Reshaping a nanobody against a glutaredoxin domain

The target is a glutaredoxin domain-containing protein from Micrococcales, possibly one domain of a longer chain. The binding site spans strand residues, an adjoining helix and nearby loops, and the binder is a nanobody of 116 residues.

Target sequence: MTTDDAQRQPQATWASAQSMLADDHAVVLWKPDCEFSAQLMDELRGHPAITWVNVREDEDANARVRELNDGNELTPTVLVGEQVFRNPSADELRATLPG

Starting nanobody: EVQLVESGGGLVQAGGSLGLSCSASGLTVSDYSIGWYRQAPGKQREFVARIFTTGRTAYADTVKGRFTISRDNAKNTVYLQMNSLKPEDTAVYYCSSNRIGSGEYWGQGTLVTVSS

Co-folded model of the target and the binder:
Amino acid sequence: MTTDDAQRQPQATWASAQSMLADDHAVVLWKPDCEFSAQLMDELRGHPAITWVNVREDEDANARVRELNDGNELTPTVLVGEQVFRNPSADELRATLPG
Amino acid sequence: EVQLVESGGGLVQAGGSLGLSCSASGLTVSDYSIGWYRQAPGKQREFVARIFTTGRTAYADTVKGRFTISRDNAKNTVYLQMNSLKPEDTAVYYCSSNRIGSGEYWGQGTLVTVSS
């Protein structure tokens, strides 16, 4: 099975995503085969204020997601400015972000 | 030790109003993003409202125009004013604190029952 979700969305590295951290921008740490990640990506496809980072393809992102979750690779984990949202709904993210 | 304690829950008739409080100890509420969530029996927890460290607020579509979140730094307390209540607002309401580099903290919840 292809990783169609990853191919449909531009993927950032953790290094580049760090520069996007802001109160009006979401960095989503996600992984393939996570149903919650897939649902979030489907609901928010193309949102201009969201940057997607695949933690299975970026070692620094993987380390970061585990650091944020007591060692667990919990996805989706979403950073907005100084906040961490663990498995947030698309509705919560839309309410949090501009536009 | 960090504690968040919700209060103000109760029984109210549809169309009525109720004010909830989230009192914090062990953290300063202005340093955290504080959110309200609710969970009705048999349903998943859902987002209600959030106040950011900057004072910006965000609301779920289902409560916009009816609910207001606010913060009183002197009392280290976050409030949720709920107006025009509907039976669908019946749930246990929880407050939660959020900041990178800190643990996620949750209160015990306060029950709000809206009768028709």

All structures here are computed, and every effect on binding is a judgment drawn from a predicted interface rather than a measurement. Residues are numbered sequentially along each chain, not by an antibody scheme.

At the outset, the nanobody's CDR3 loop lies along the target's stretch from Leu79 to Val84, and Ser33 of CDR1 touches target Gln83. Framework residues Tyr37 and Phe47 meet the target helix bearing Glu92 and Ala95. From CDR2, Arg50 forms a salt bridge with Glu92, while Arg56 reaches target Asp23. This nanobody is the first working design. Substitutions always refer to the binder, and each round is compared with the working design.

Round 1 makes S33Q and R56Y. Binder Ser33 rests against target Gln83, and Arg56 hydrogen-bonds to the backbone of target Asp23 and Thr96. The pair is predicted to weaken binding greatly and is dropped. The nanobody can no longer be placed reliably, so there are no new contacts to read. Tyrosine may be unable to replace arginine's spread of hydrogen-bond donors, or glutamine may crowd position 33.

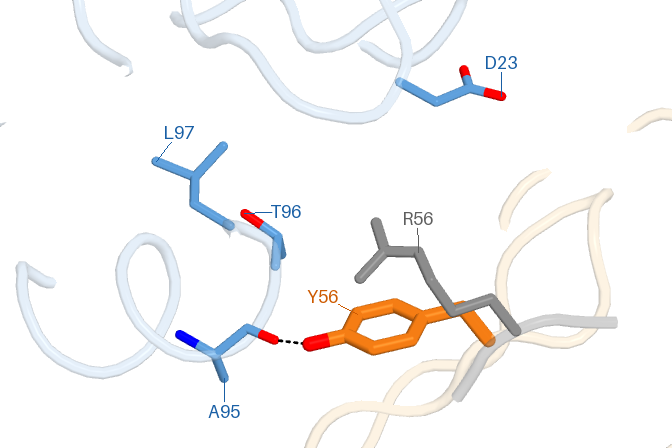
R56Y near target Asp23, Ala95 and Thr96, with the old side chain gray, the new one orange and target residues blue. Each close-up shows one of several predicted models, with close polar atoms joined by dashes; the discussion ignores those that don't recur across predictions.

Round 2 changes CDR2 with F52M and A58G. Phe52 lies against target Gln83 and Thr96, while Ala58 only grazes Ala95 and Thr96. The mutant shows enhanced predicted binding and becomes the working design. Met52 keeps just the Thr96 contact, and Gly58 skims Ala95. A flexible methionine and a side-chain-free glycine may let CDR2 settle more comfortably against the helix, even though binder Asp61 now sits near the like-charged target Asp91.

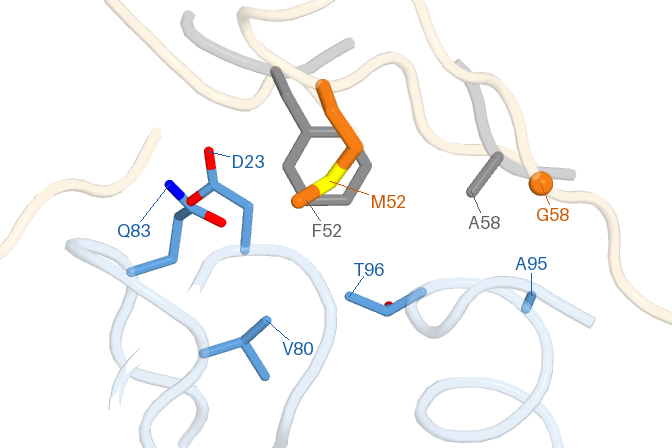
F52M and A58G beside target Gln83, Ala95 and Thr96.

Round 3 tries T54H in CDR2 and I100D in CDR3. Thr54 brushes target Asp23. Ile100 contacts target Leu79, Glu82, Gln83 and Val84, and its backbone hydrogen-bonds to that of Glu82. Here is what the pair does: it lowers predicted affinity, so it is not kept. His54 leans on Asp23, but Asp100 retains only its contacts with Glu82, and binder Glu104 loses a salt bridge to target Arg86. An acid probably suits a partly hydrophobic patch poorly, especially beside a glutamate.

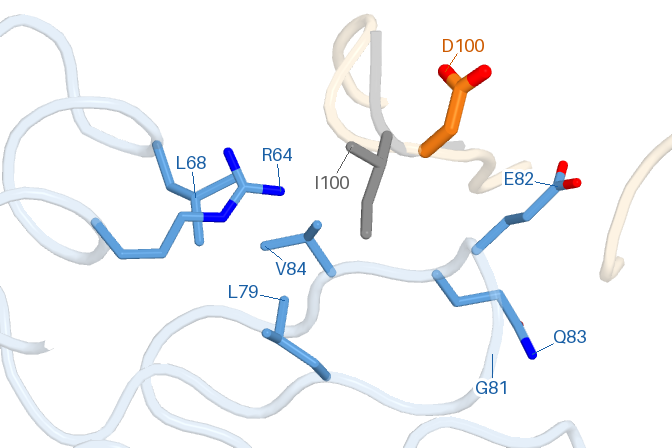
I100D among target Leu79, Glu82, Gln83 and Val84.

Round 4 brings G101D and G103P to CDR3, where neither glycine has a lasting contact with the target. Against the target, these make for a much better binder in the prediction, and both are carried forward. Neither new residue makes a steady contact either. Ile100 exchanges Gln83 for Leu68 on a target helix, and the bridge from Glu104 to Arg86 disappears. These shifts hardly explain so large a gain. Replacing flexible glycines, one with rigid proline, may hold the loop in a shape suited to binding.

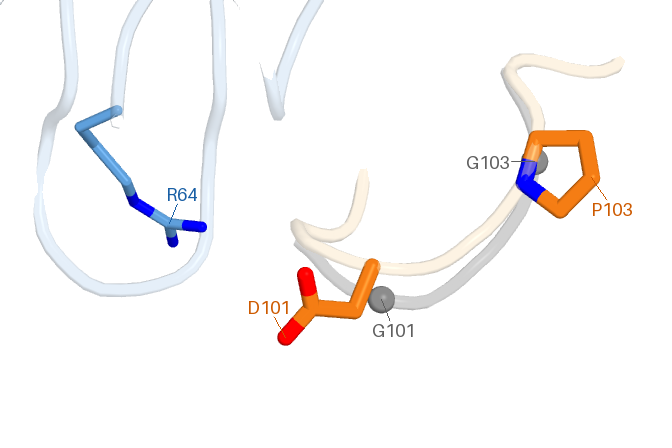
G101D and G103P, with target Arg64.

Round 5 pairs S33T with E104D. Ser33 now both touches and hydrogen-bonds to target Gln83, while Glu104 in CDR3 just reaches Arg86. The substitutions weaken predicted binding sharply and are discarded. Thr33 keeps serine's contacts, Asp104 forms a salt bridge with Arg86, and binder Arg50 gains contacts with Glu92 and Thr96. Tyr37, however, stops nestling against Glu92. The contacts offer little explanation for the drop, and show that an added salt bridge need not improve a design.

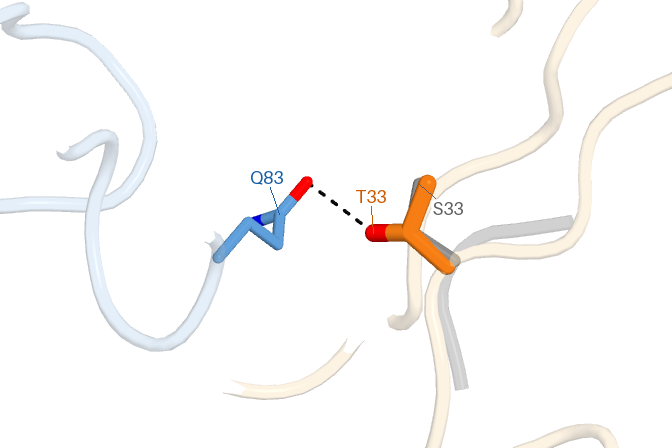
S33T next to target Gln83.

Round 6 tests Y59W and N98T. Tyr59 in CDR2 grazes target Ala95. Asn98 in CDR3 lies against Gln83 and hydrogen-bonds to the backbone of Val84. Predicted binding of the mutant is diminished, and the working design stands. Trp59 remains peripheral, and Thr98 keeps asparagine's contacts while adding Phe85. Other contacts appear nearby, but binder Asp61 loses a backbone hydrogen bond with target Asp91. That loss may contribute, though the cause is unclear.

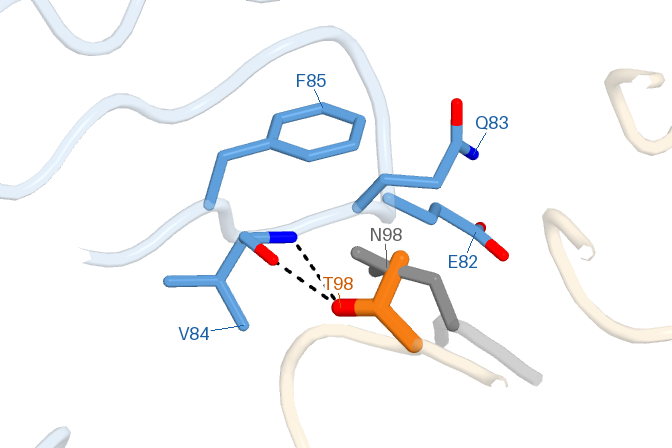
N98T beside target Gln83, Val84 and Phe85.

Round 7 restores two starting residues through M52F and P103G. Met52 touches target Thr96, and Pro103 has no steady partner. Here is what the reversal does: it cuts predicted affinity steeply, and is rejected. Phe52 regains Gln83 and Gly103 stays out of contact, but binder Asn98 loses its contact with Gln83, Arg56 its bond to Asp23, and Asp61 its bond to Asp91. Such scattered losses suggest that methionine, proline or both help seat the whole nanobody.

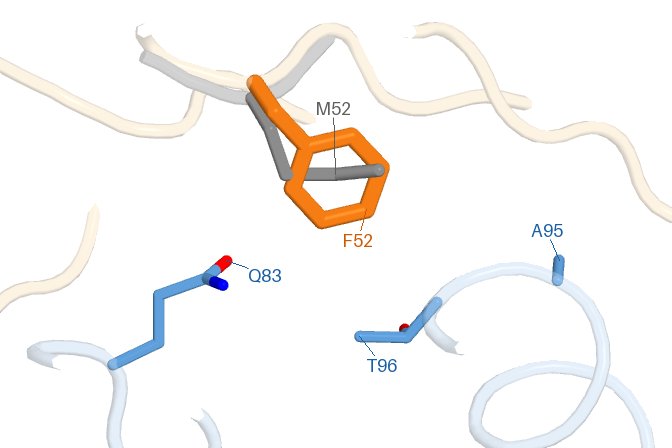
M52F near target Gln83, Ala95 and Thr96.

Round 8 introduces S33Y and N98F. Both original residues touch target Gln83, with Ser33 hydrogen-bonding to it and Asn98 to the Val84 backbone. The aromatic pair makes for a much worse predicted binder and is left behind. Tyr33 spreads across Gln83, Phe85 and Thr96 and bonds to Asp23, while Phe98 touches only Phe85. Both original hydrogen bonds are gone, and broader contact apparently cannot replace the fit of the small polar residues.

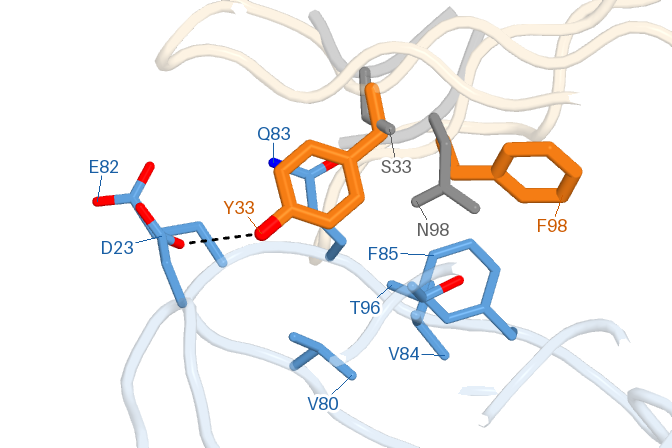
S33Y and N98F around target Asp23, Gln83, Val84 and Phe85.

Round 9 makes T54N and S102Y. Thr54 brushes target Asp23, and Ser102 in CDR3 has no regular contact. The pair is predicted to strengthen binding and joins the working design. Asn54 is still marginal and Tyr102 finds no steady partner, but binder Asp101 now forms a salt bridge with Arg64 on a target helix, and Arg56 rests against target Pro98. The benefit seems indirect, perhaps arising from how the loops present these neighbors.

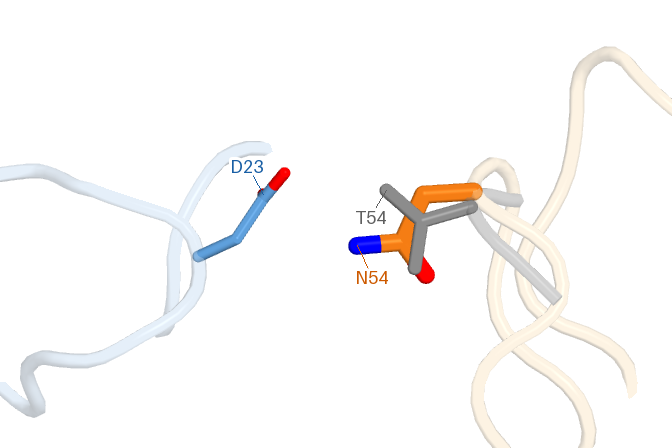
T54N beside target Asp23.

Round 10 applies G58A and D101R. Gly58 skims target Ala95, and Asp101 pairs with Arg64. The mutant's predicted binding is diminished, so neither substitution stays. Ala58 sits more firmly on Ala95, and binder Asp61 is no longer close to Asp91. Arg101, however, puts a positive charge beside Arg64. Turning attraction into repulsion is the likeliest cost.

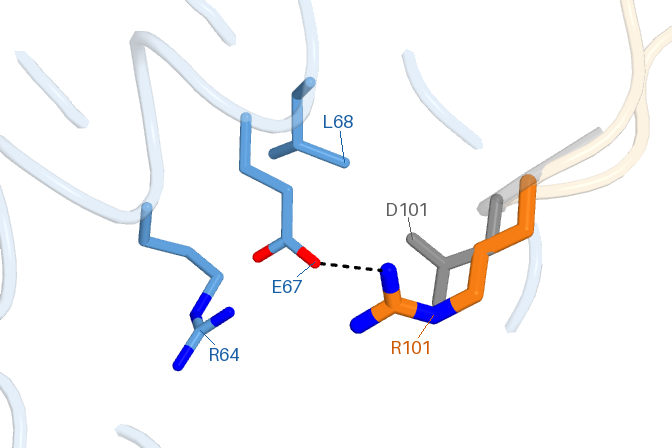
D101R near target Arg64, Glu67 and Leu68.

Round 11 combines S33Q with R50Y. Ser33 bonds to target Gln83, while Arg50 lies against Phe85 and forms its salt bridge with Glu92. Here is what they do to this binder: expected affinity falls a long way, and both are dropped. No dependable binding arrangement emerges. Tyrosine cannot supply the charge that complements Glu92, but S33Q also featured in round 1, so the blame may lie with either substitution.

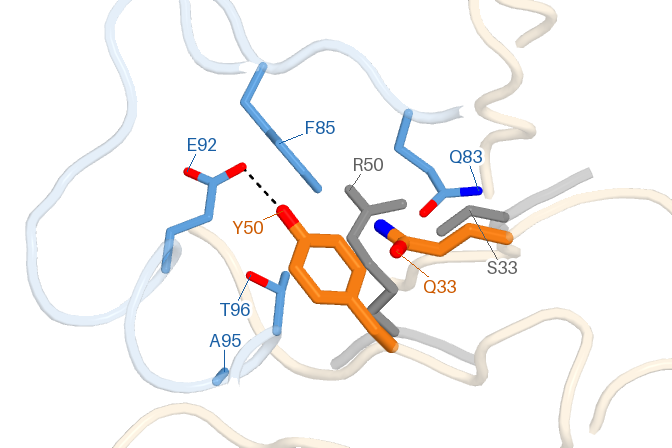
R50Y and S33Q near target Gln83, Phe85 and Glu92.

Round 12 tries N54R and I100V. Asn54 lightly meets target Asp23. Ile100 contacts Leu68, Leu79 and Glu82 and keeps its backbone bond to Glu82. Against the target, the pair makes for a worse predicted binder and is not adopted. Arg54 gains no salt bridge with Asp23. The shorter Val100 holds on to Glu82 and touches Val84 but loses both leucines. Either substitution could be responsible.

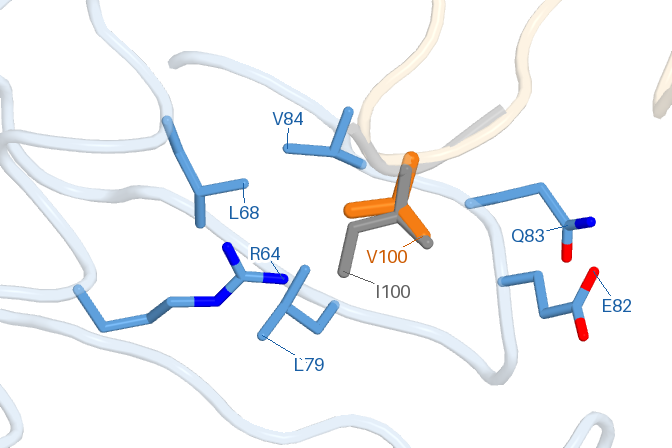
I100V among target Leu68, Leu79, Glu82 and Val84.

Round 13 puts G58A together with I100V. Gly58 is at the edge of target Ala95, and Ile100 reaches Leu68, Leu79 and Glu82. These leave predicted binding about unchanged, and the working design is retained. Ala58 presses on Ala95, Val100 keeps only Glu82, and binder Asp61 again ends up clear of Asp91. Unless their effects cancel, both substitutions are tolerable, which points toward D101R and N54R as the main liabilities in rounds 10 and 12.

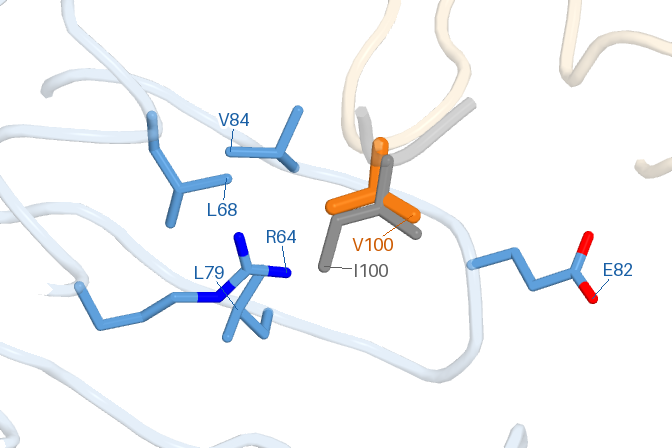
I100V with target Leu68, Leu79 and Glu82.

Round 14 makes Y59F and N98L. Tyr59 grazes target Ala95, and Asn98 touches Gln83 while bonding to the Val84 backbone. In this mutant, predicted binding is greatly diminished, and the pair is discarded. Phe59 is as peripheral as tyrosine. Leu98, like phenylalanine before it, touches only Phe85. Leucine resembles asparagine in shape but lacks its amide, so losing both the hydrogen bond and Gln83 is a plausible cause.

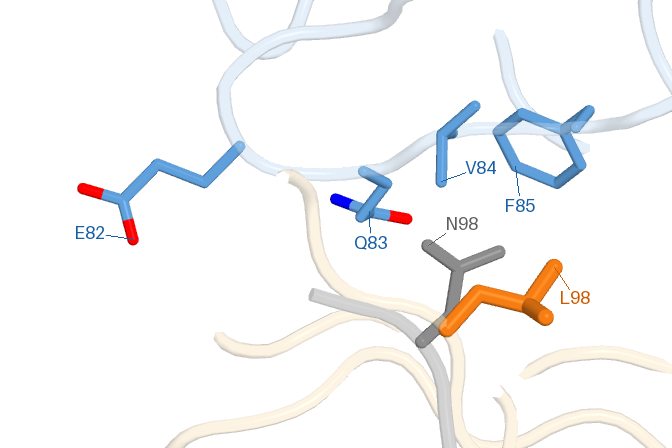
N98L beside target Gln83, Val84 and Phe85.

Round 15 changes adjacent CDR2 residues with T57V and G58F. Both Thr57 and Gly58 make only glancing contact with target Ala95. Here is what the pair does: it lowers predicted affinity drastically, and is set aside. The complex has no trustworthy arrangement. Position 58 seems to accommodate glycine or alanine, but a phenyl ring may not fit against the helix. Losing threonine's hydroxyl could also matter.

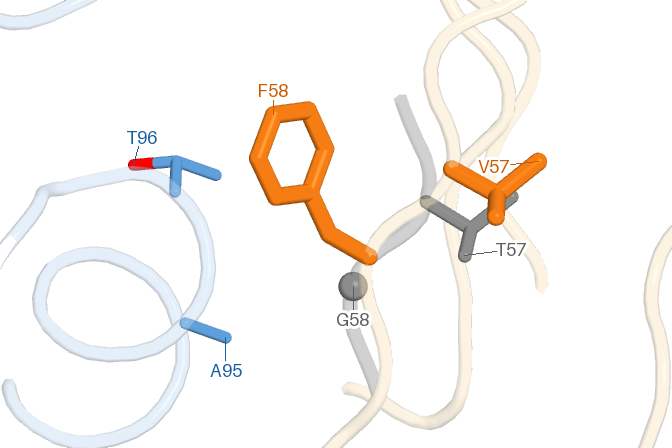
G58F and T57V near target Ala95 and Thr96.

Round 16 tests R56K and I100N. Arg56 bonds to the backbone of target Asp23 and Thr96 and touches Pro98, while Ile100 lies against Leu68, Leu79 and Glu82. The pair makes for a far worse binder in the prediction and is rejected. Where the nanobody sits becomes uncertain. Lysine keeps the charge but may not span both backbone sites, and asparagine, like aspartate earlier, probably suits the hydrophobic patch poorly.

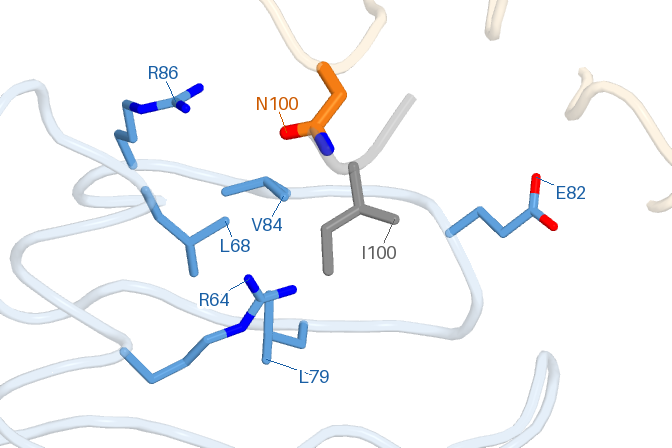
I100N among target Leu68, Leu79, Glu82 and Val84.

Round 17 pairs T57L with N98I. Thr57 brushes target Ala95, and Asn98 holds Gln83 and the Val84 backbone. The substitutions weaken predicted binding and are not kept. Leu57 stays marginal, while Ile98 touches Gln83 and Phe85 without the hydrogen bond. Variants with threonine or isoleucine at 98 keep Gln83 and suffer less than those with leucine or phenylalanine, suggesting that this contact matters, although each comes with a second substitution.

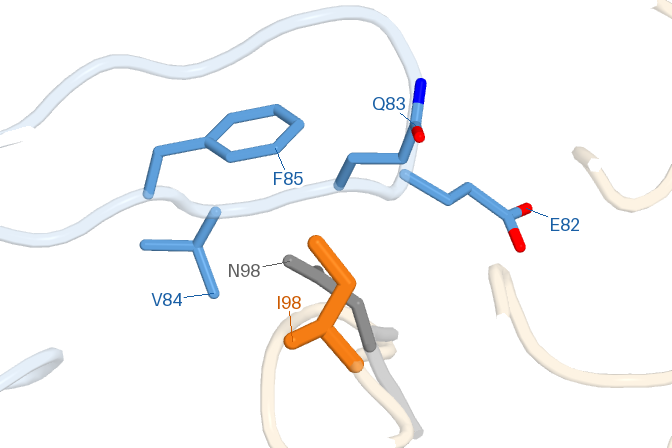
N98I beside target Gln83, Val84 and Phe85.

The best design overall is the one from round 9, carrying F52M, T54N, A58G, G101D, S102Y and G103P. It is predicted to bind far better than the starting nanobody, and its interface is modelled with confidence.

Final nanobody: EVQLVESGGGLVQAGGSLGLSCSASGLTVSDYSIGWYRQAPGKQREFVARIMTNGRTGYADTVKGRFTISRDNAKNTVYLQMNSLKPEDTAVYYCSSNRIDYPEYWGQGTLVTVSS

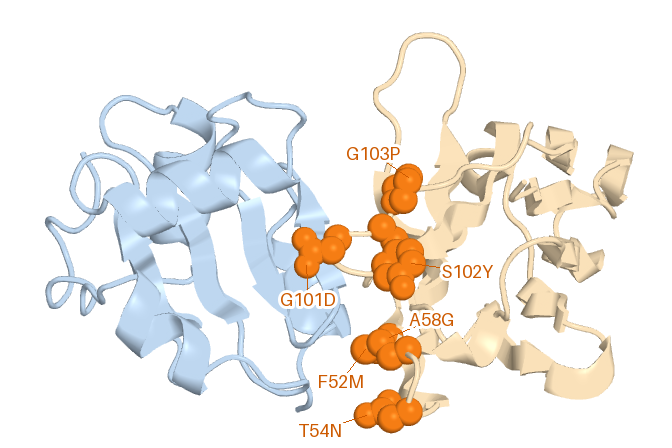
The final complex, with the target pale blue, the binder pale orange and side chains that differ from the start as orange spheres.

Against this target, the predictions favor small polar residues around its Gln83 and Val84, namely binder Ser33 and Asn98. They favor an aliphatic side chain at binder position 100, where isoleucine reaches target Leu68 and Leu79 and valine seems tolerable. Along the target helix, the preferred design keeps aromatic Tyr37 and Phe47, Arg50 opposite Glu92, and Met52 on Thr96, with Arg56 linking the Asp23 and Thr96 backbones and little or no side chain at 58. In CDR3, Asp101 complements target Arg64, and the final model also pairs binder Arg99 with Glu82 and Glu104 with Arg86. Pro103 and Tyr102 accompany gains without steady contact, possibly by shaping the loop.

The predictions argue against enlarging binder position 33, replacing Asn98 or either CDR2 arginine, adding bulk at 58, making 100 polar or placing a positive charge at 101. Because substitutions come in pairs, these preferences are inferences, but together they favor matched charges, preserved hydrogen bonds and a snug fit over simply adding contacts.